# Mutations in a minibinder against a blue-light-activated protein

The target is the blue-light-activated protein of Methylobacterium gregans.

Target sequence: MNAHLPAPSPVVLVVEDESLVRMVAVDILEDEGFTILEAANADEAWAILEGRADIGVLFTDVNMPGMMDGLALATLVAERWPHIRLVITSGRRGFGNSEMPDNGQFVQKPYRQIDLMSAIAHAA

Starting binder: SSLERERDMLSEEVRKFLYKKLKELYDEVKDMNKEAKDVLELLIVLVEFGERTHTNAIKNLEAILEHVKEKIGDKKAKDIIKEMLDVLRKNQ

Backbone model:
Amino acid sequence: MNAHLPAPSPVVLVVEDESLVRMVAVDILEDEGFTILEAANADEAWAILEGRADIGVLFTDVNMPGMMDGLALATLVAERWPHIRLVITSGRRGFGNSEMPDNGQFVQKPYRQIDLMSAIAHAA
Amino acid sequence: SSLERERDMLSEEVRKFLYKKLKELYDEVKDMNKEAKDVLELLIVLVEFGERTHTNAIKNLEAILEHVKEKIGDKKAKDIIKEMLDVLRKNQ
Repeated sequence: MNAHLPAPSPVVLVVEDESLVRMVAVDILEDEGFTILEAANADEAWAILEGRADIGVLFTDVNMPGMMDGLALATLVAERWPHIRLVITSGRRGFGNSEMPDNGQFVQKPYRQIDLMSAIAHAA
Repeated sequence: SSLERERDMLSEEVRKFLYKKLKELYDEVKDMNKEAKDVLELLIVLVEFGERTHTNAIKNLEAILEHVKEKIGDKKAKDIIKEMLDVLRKNQ
């Protein structure tokens, strides 16, 4: 299990449509020492992913509004960039645990800081 | 003026108080306003007591709570927020 431990500080892409919510999420993760990139929606996230090779973690809420929700985005990212780890948050349990990509980690909201950090470290 | 040291740190006691109050606020407003619900879920993480004793993110906590107070019409929620703001301002 621990034959190769993940690097502790991956570049994390945070996808969140509400600017205040996104700011708080970024603040928390930056305080933990991660380098953060931000996107307000799936289109912005995709453009960033296509332009950067150093993104190691996608952090998104499953219930992101718009044409593509966070799970759909994560599924497409897993297909296109299988090296990117997925951390998907949700306020509702059981939205289809079997639908999670192999590299995905689900984090139930409201979550504690240790649960968030564990998911990011595990996903990376 | 110059209260930088006090504003950069929250004691464990203050963090425990804020955690409890944020949970009460969350329960009060989670079905009333989606933005408030989403923000509060993260604020609970932000103030979680434990090994982290201070962060730059704490600097934004007062402004975020004022924003939530302005968006919520619920009197009980506003009273909970006021209690937290009072404590934050006394501990700057």

All structures and mutation effects described here are computed, not measured.

## V39A and H54Y

The binder's V39, in helix 3, rests against target L20, while its loop residue H54 has no regular partner. Introduced together, V39A and H54Y give a predicted affinity below the starting design's. The complex cannot be modelled reliably. Alanine may cover L20 too poorly, though neither mutation is tested alone.

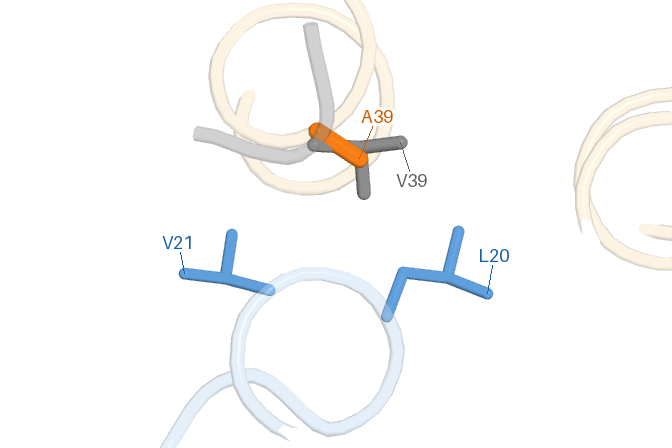
V39A near target L20 and V21, with the old side chain gray, the new one orange and target residues blue. Only one of the repeated predictions is pictured each time, with dashes for its possible hydrogen bonds; a bond that most other predictions lack is treated as absent in the text.

## D38H, H54Y and N60R

Binder D38, in helix 3, pairs with target K109 but lies near the acidic E16 and E18. N60, in helix 4, hydrogen-bonds to target D27, and H54 is unengaged. If D38H, H54Y and N60R are introduced, the predicted verdict is a large improvement, and all three carry forward.

The binder shifts: H38 hydrogen-bonds to target E18, R60 forms a salt bridge with D27, and Y54 finds no lasting contact. Removing repulsion and adding a positive charge plausibly suit this acidic surface.

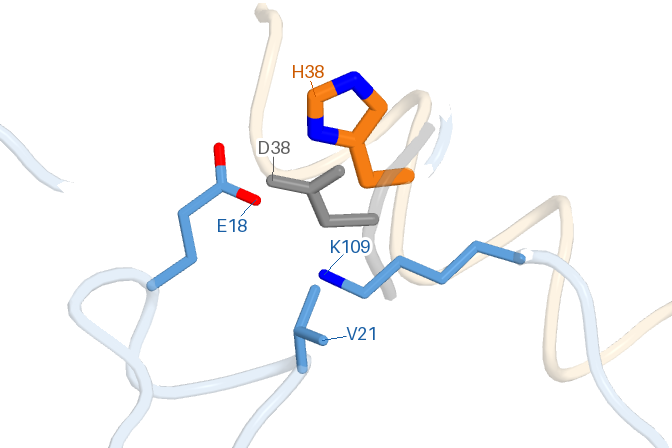
D38H with target E18, V21 and K109.

## L46F and E51R

Binder L46, in helix 3, leans on target I28, and loop residue E51 grazes target R112 and Q113. After L46F and E51R, predicted affinity is much lower, with no dependable binding arrangement. Phenylalanine may crowd I28, or arginine may repel R112.

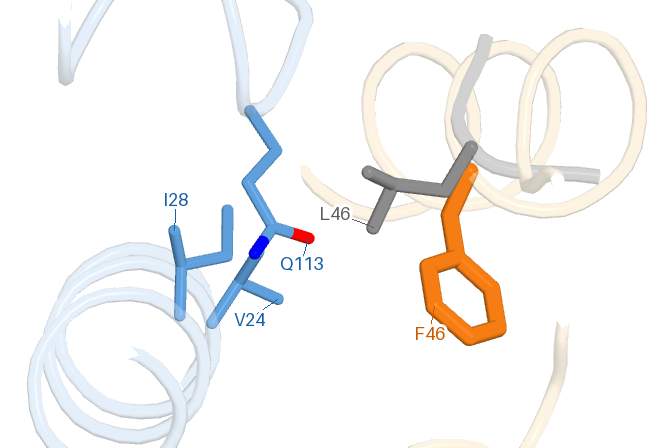
L46F laid onto the earlier design's pose, with target V24, I28 and Q113.

## K34Y and E35L

In helix 3, binder K34 only brushes target E18, whereas E35 hydrogen-bonds to the S19 side chain and the backbone of S19 and L20. If you make K34Y and E35L, predicted binding goes down sharply. The binder's placement becomes uncertain, perhaps because leucine cannot supply those hydrogen bonds.

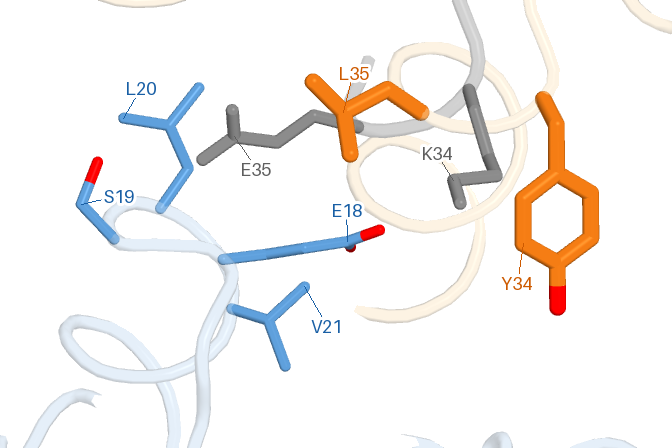
E35L and K34Y with target E18, S19, L20 and V21.

## A63R and K71R

On helix 4, binder A63 just reaches target M23, and K71 lies against target L20. A63R and K71R likely make a better binder than the best design so far, and both are kept. R63 contacts M23 and forms a salt bridge with D27, while R71 stays on L20 and hydrogen-bonds to target S19. Arginine's reach and polar tip could help at either site.

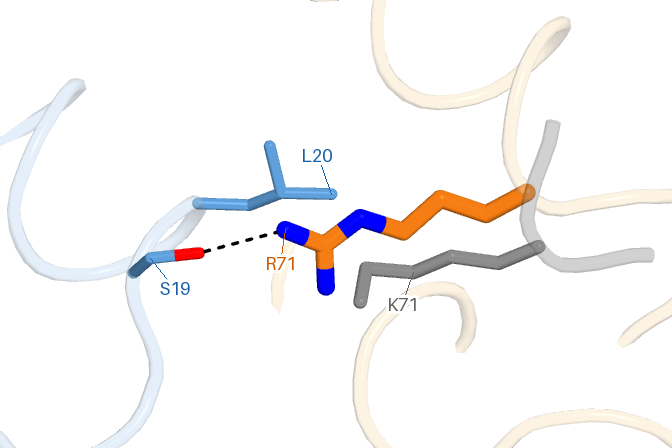
K71R with target S19 and L20.

## E41A, L42R and R71N

In helix 3, binder E41 contacts target P110, and L42 nestles among target V24, P110 and Y111. R71 meets target S19 and L20. E41A, L42R and R71N give a severely compromised predicted affinity, and no credible complex emerges. A charge in the largely nonpolar site at 42 is one possible cause, and shortening the other two side chains is another.

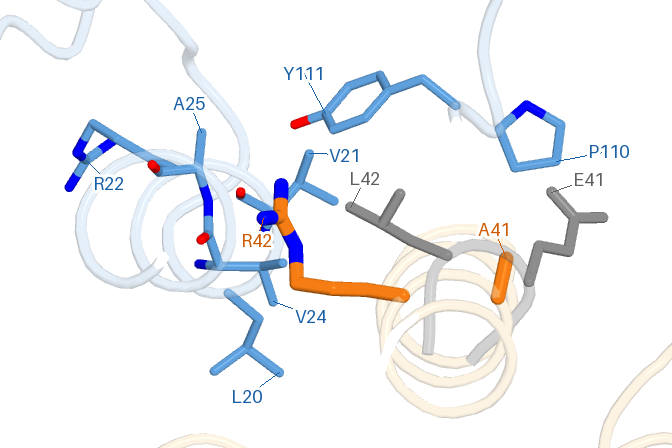
L42R and E41A laid onto the earlier design's pose, with target residues including V24, P110 and Y111.

## L42Q and R60P

Binder L42 sits among target V24, P110 and Y111, while R60 now touches target D27 and pairs with D31. With L42Q and R60P, the predicted verdict is improvement, and this becomes the best design so far.

Q42 keeps leucine's neighbours and adds a hydrogen bond to the Y111 backbone. P60 makes little contact, but binder R52 gains a salt bridge with target D31, and binder E51 gains one with R112. The benefit may lie partly in this rearranged loop.

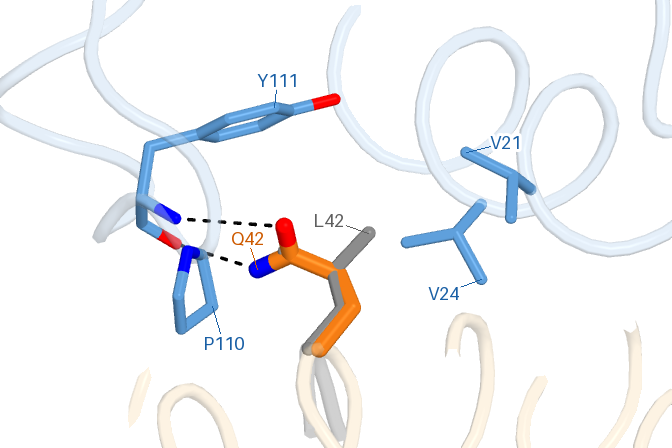
L42Q with target V21, V24, P110 and Y111.

## K34P and Q42Y

Binder K34 skims target E18, and Q42 hydrogen-bonds to the backbone of target Y111. After K34P and Q42Y, modelled affinity is far lower. Y42 spreads toward target V21 and K109 but loses the hydrogen bond, and binder L46 leaves target I28 and R112. The ring may wedge helix 3 away, or proline may disturb that helix.

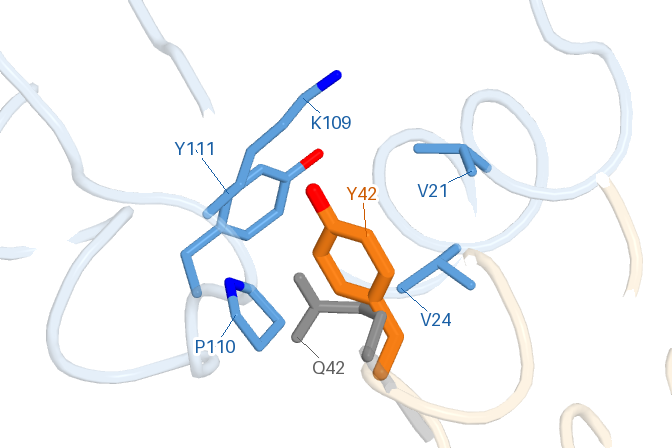
Q42Y with target V21, V24, K109, P110 and Y111.

## E41D and Y54K

Binder E41 lightly touches target P110. Y54 by now lies against target V24 and hydrogen-bonds to D27. If you make E41D and Y54K, predicted binding stays put, and neither is adopted. D41 contacts P110, while K54 only grazes target D31. Tyrosine's contacts seem dispensable, perhaps because the loop rearranges.

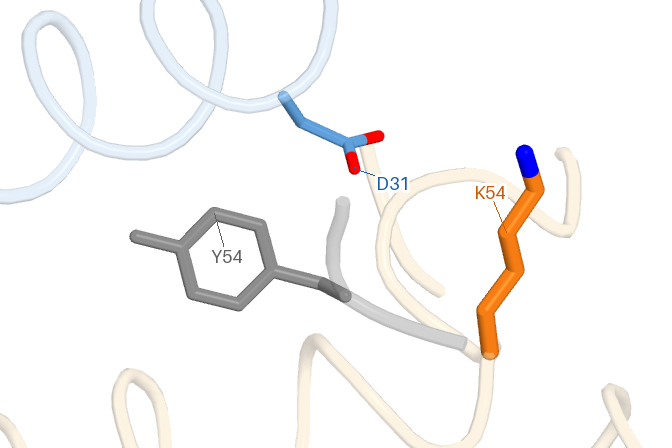
Y54K near target D31, with the old binder laid onto the new pose.

## E35D and F49V

Binder E35 hydrogen-bonds to target S19 and L20, and F49, in helix 3, rests on target R112. E35D and F49V likely make a poorer binder than the best design so far. D35 loses the hydrogen bonds and sits near the like-charged target E18, while V49 still meets R112. Aspartate may be too short to do glutamate's job.

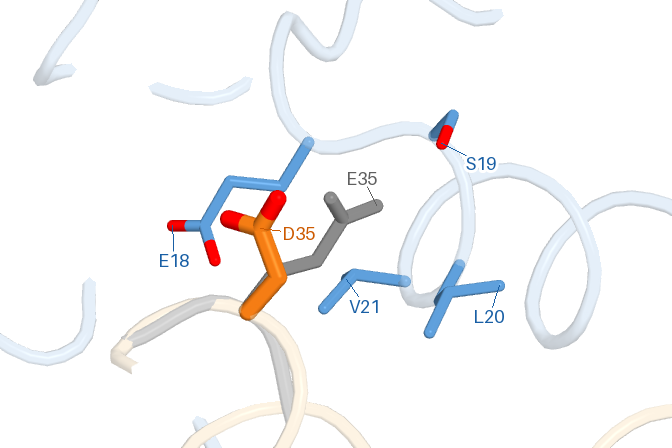
E35D with target E18, S19, L20 and V21.

## V45R and P60Y

Binder V45, in helix 3, contacts target P110 and R112, and P60 hardly reaches target D27. V45R and P60Y give a compromised predicted affinity. Y60 gains contacts with target D27, I28 and D31, but R45 brings positive charge beside R112. That repulsion, or the lost salt bridges from binder E51 to R112 and binder R52 to D31, may outweigh the gains.

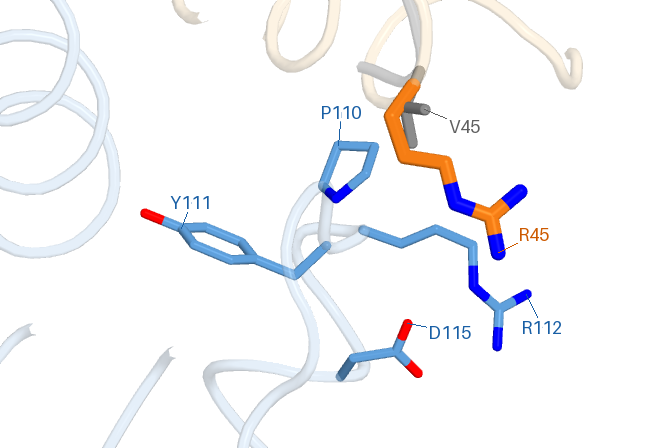
V45R with target P110, Y111, R112 and D115.

## Q42L and R52I

Binder Q42 bonds to the backbone of target Y111, and loop residue R52 forms salt bridges with target D31 and E32. If Q42L and R52I are introduced, the predicted verdict is no change, so the best design so far stands. L42 still meets V24 and Y111, while I52 disengages. New contacts from binder V39 and L43 to target V21 and V24 may offset the lost polar bonds.

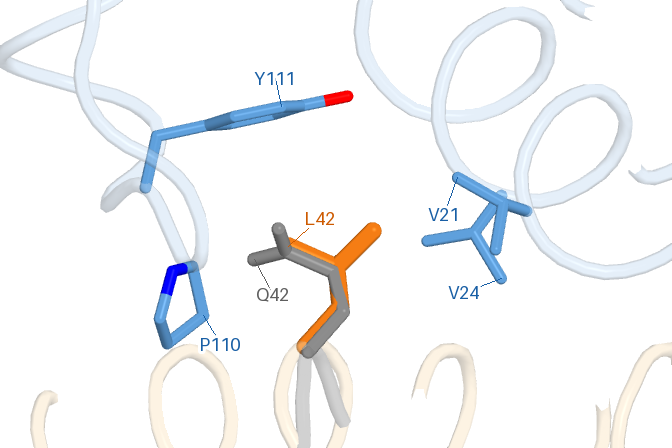
Q42L with target V21, V24, P110 and Y111.

## Q42K and Y54E

Binder Q42 lies among target V24, P110 and Y111, and Y54 bonds to target D27. After Q42K and Y54E, expected affinity is much lower, and the docking is unreliable. Lysine may suit this site as poorly as arginine seems to, and glutamate may be repelled by D27.

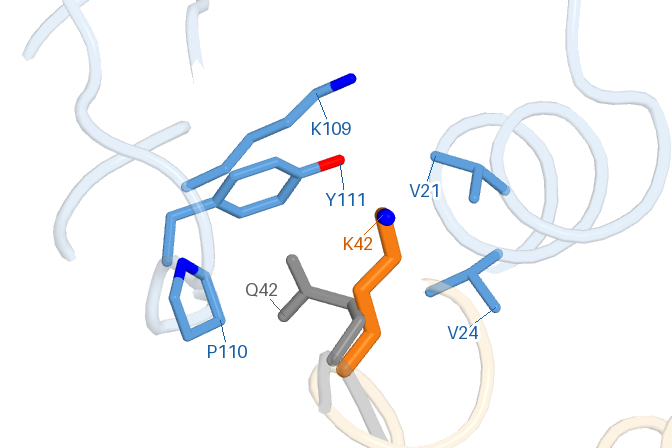
Q42K laid onto the earlier design's pose, with target V21, V24, K109, P110 and Y111.

## F49N and R63A

Binder F49 lies against target R112, and R63 pairs with target D27. If you make F49N and R63A, predicted binding goes down. N49 scarcely reaches R112, and A63 has no regular partner. Either the missing ring or the missing salt bridge could account for the decline.

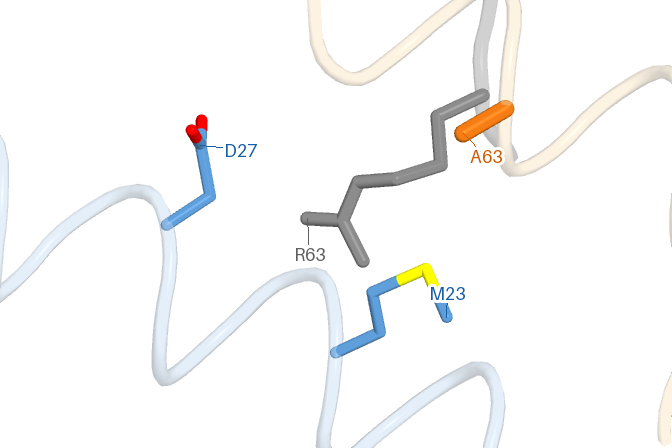
R63A with target M23 and D27.

## E41R and R52H

Binder E41 brushes target P110, while R52 engages target D31 and E32. E41R and R52H likely make a far poorer binder than the best design so far, and its position cannot be trusted. Since isoleucine is tolerated at 52, lost salt bridges alone seem insufficient. R41 might be repelled by target K109.

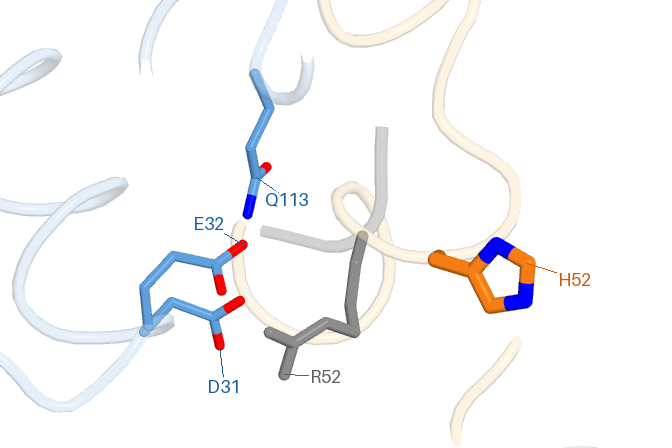
R52H laid onto the earlier design's pose, with target D31, E32 and Q113.

## F49W and R52Y

Binder F49 contacts target R112, and R52 pairs with target D31 and E32. F49W and R52Y leave predicted affinity about the same and are not retained. W49 stays on R112, Y52 hydrogen-bonds to target D27, and binder R7 and Y54 pick up D31. These acids appear to accept alternative partners.

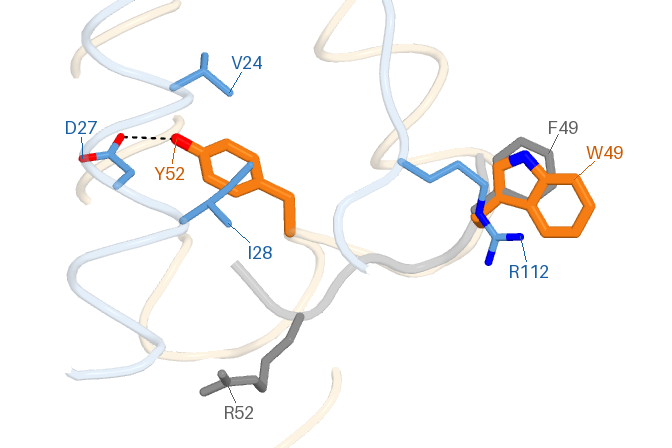
R52Y and F49W with target V24, D27, I28 and R112, with the old binder laid onto the new pose.

## What the target wants from a binder

The best design overall carries D38H, L42Q, H54Y, N60P, A63R and K71R. It has a confidently modelled interface and is predicted to bind far better than the start.

Final binder: SSLERERDMLSEEVRKFLYKKLKELYDEVKDMNKEAKHVLEQLIVLVEFGERTYTNAIKPLERILEHVKERIGDKKAKDIIKEMLDVLRKNQ

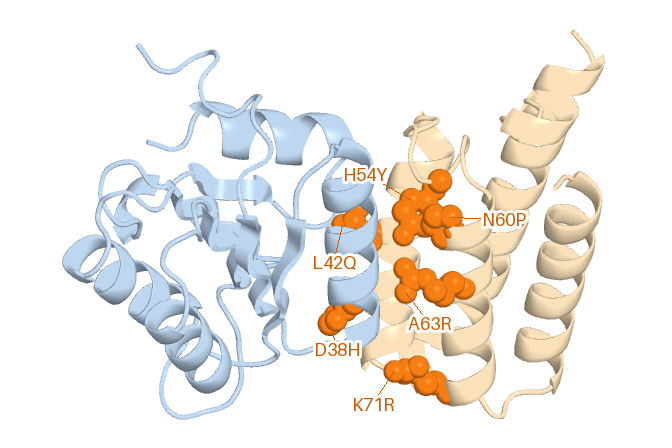
The final complex, with the target pale blue, the binder pale orange and side chains that differ from the start as orange spheres.

Every mutation was tested alongside others, so individual preferences are inferences. The predictions favor nonpolar cover for target L20, M23, V24, I28 and P110, supplied by binder V39, V45, L46, I64 and H67. Binder position 42 suits glutamine or leucine, and 49 suits an aromatic ring against target R112.

Around that core, they favor binder E35 bonding to target S19 and L20, H38 beside E18, R63 facing D27, R71 reaching S19 and E51 opposite R112. Binder positions 52 and 54 tolerate more variety, and 60 needs little direct contact.

They disfavor charge or a bulky ring at binder position 42, a shorter or nonpolar side chain at 35, acids facing the target's acidic residues, and positive charges near target K109 and R112.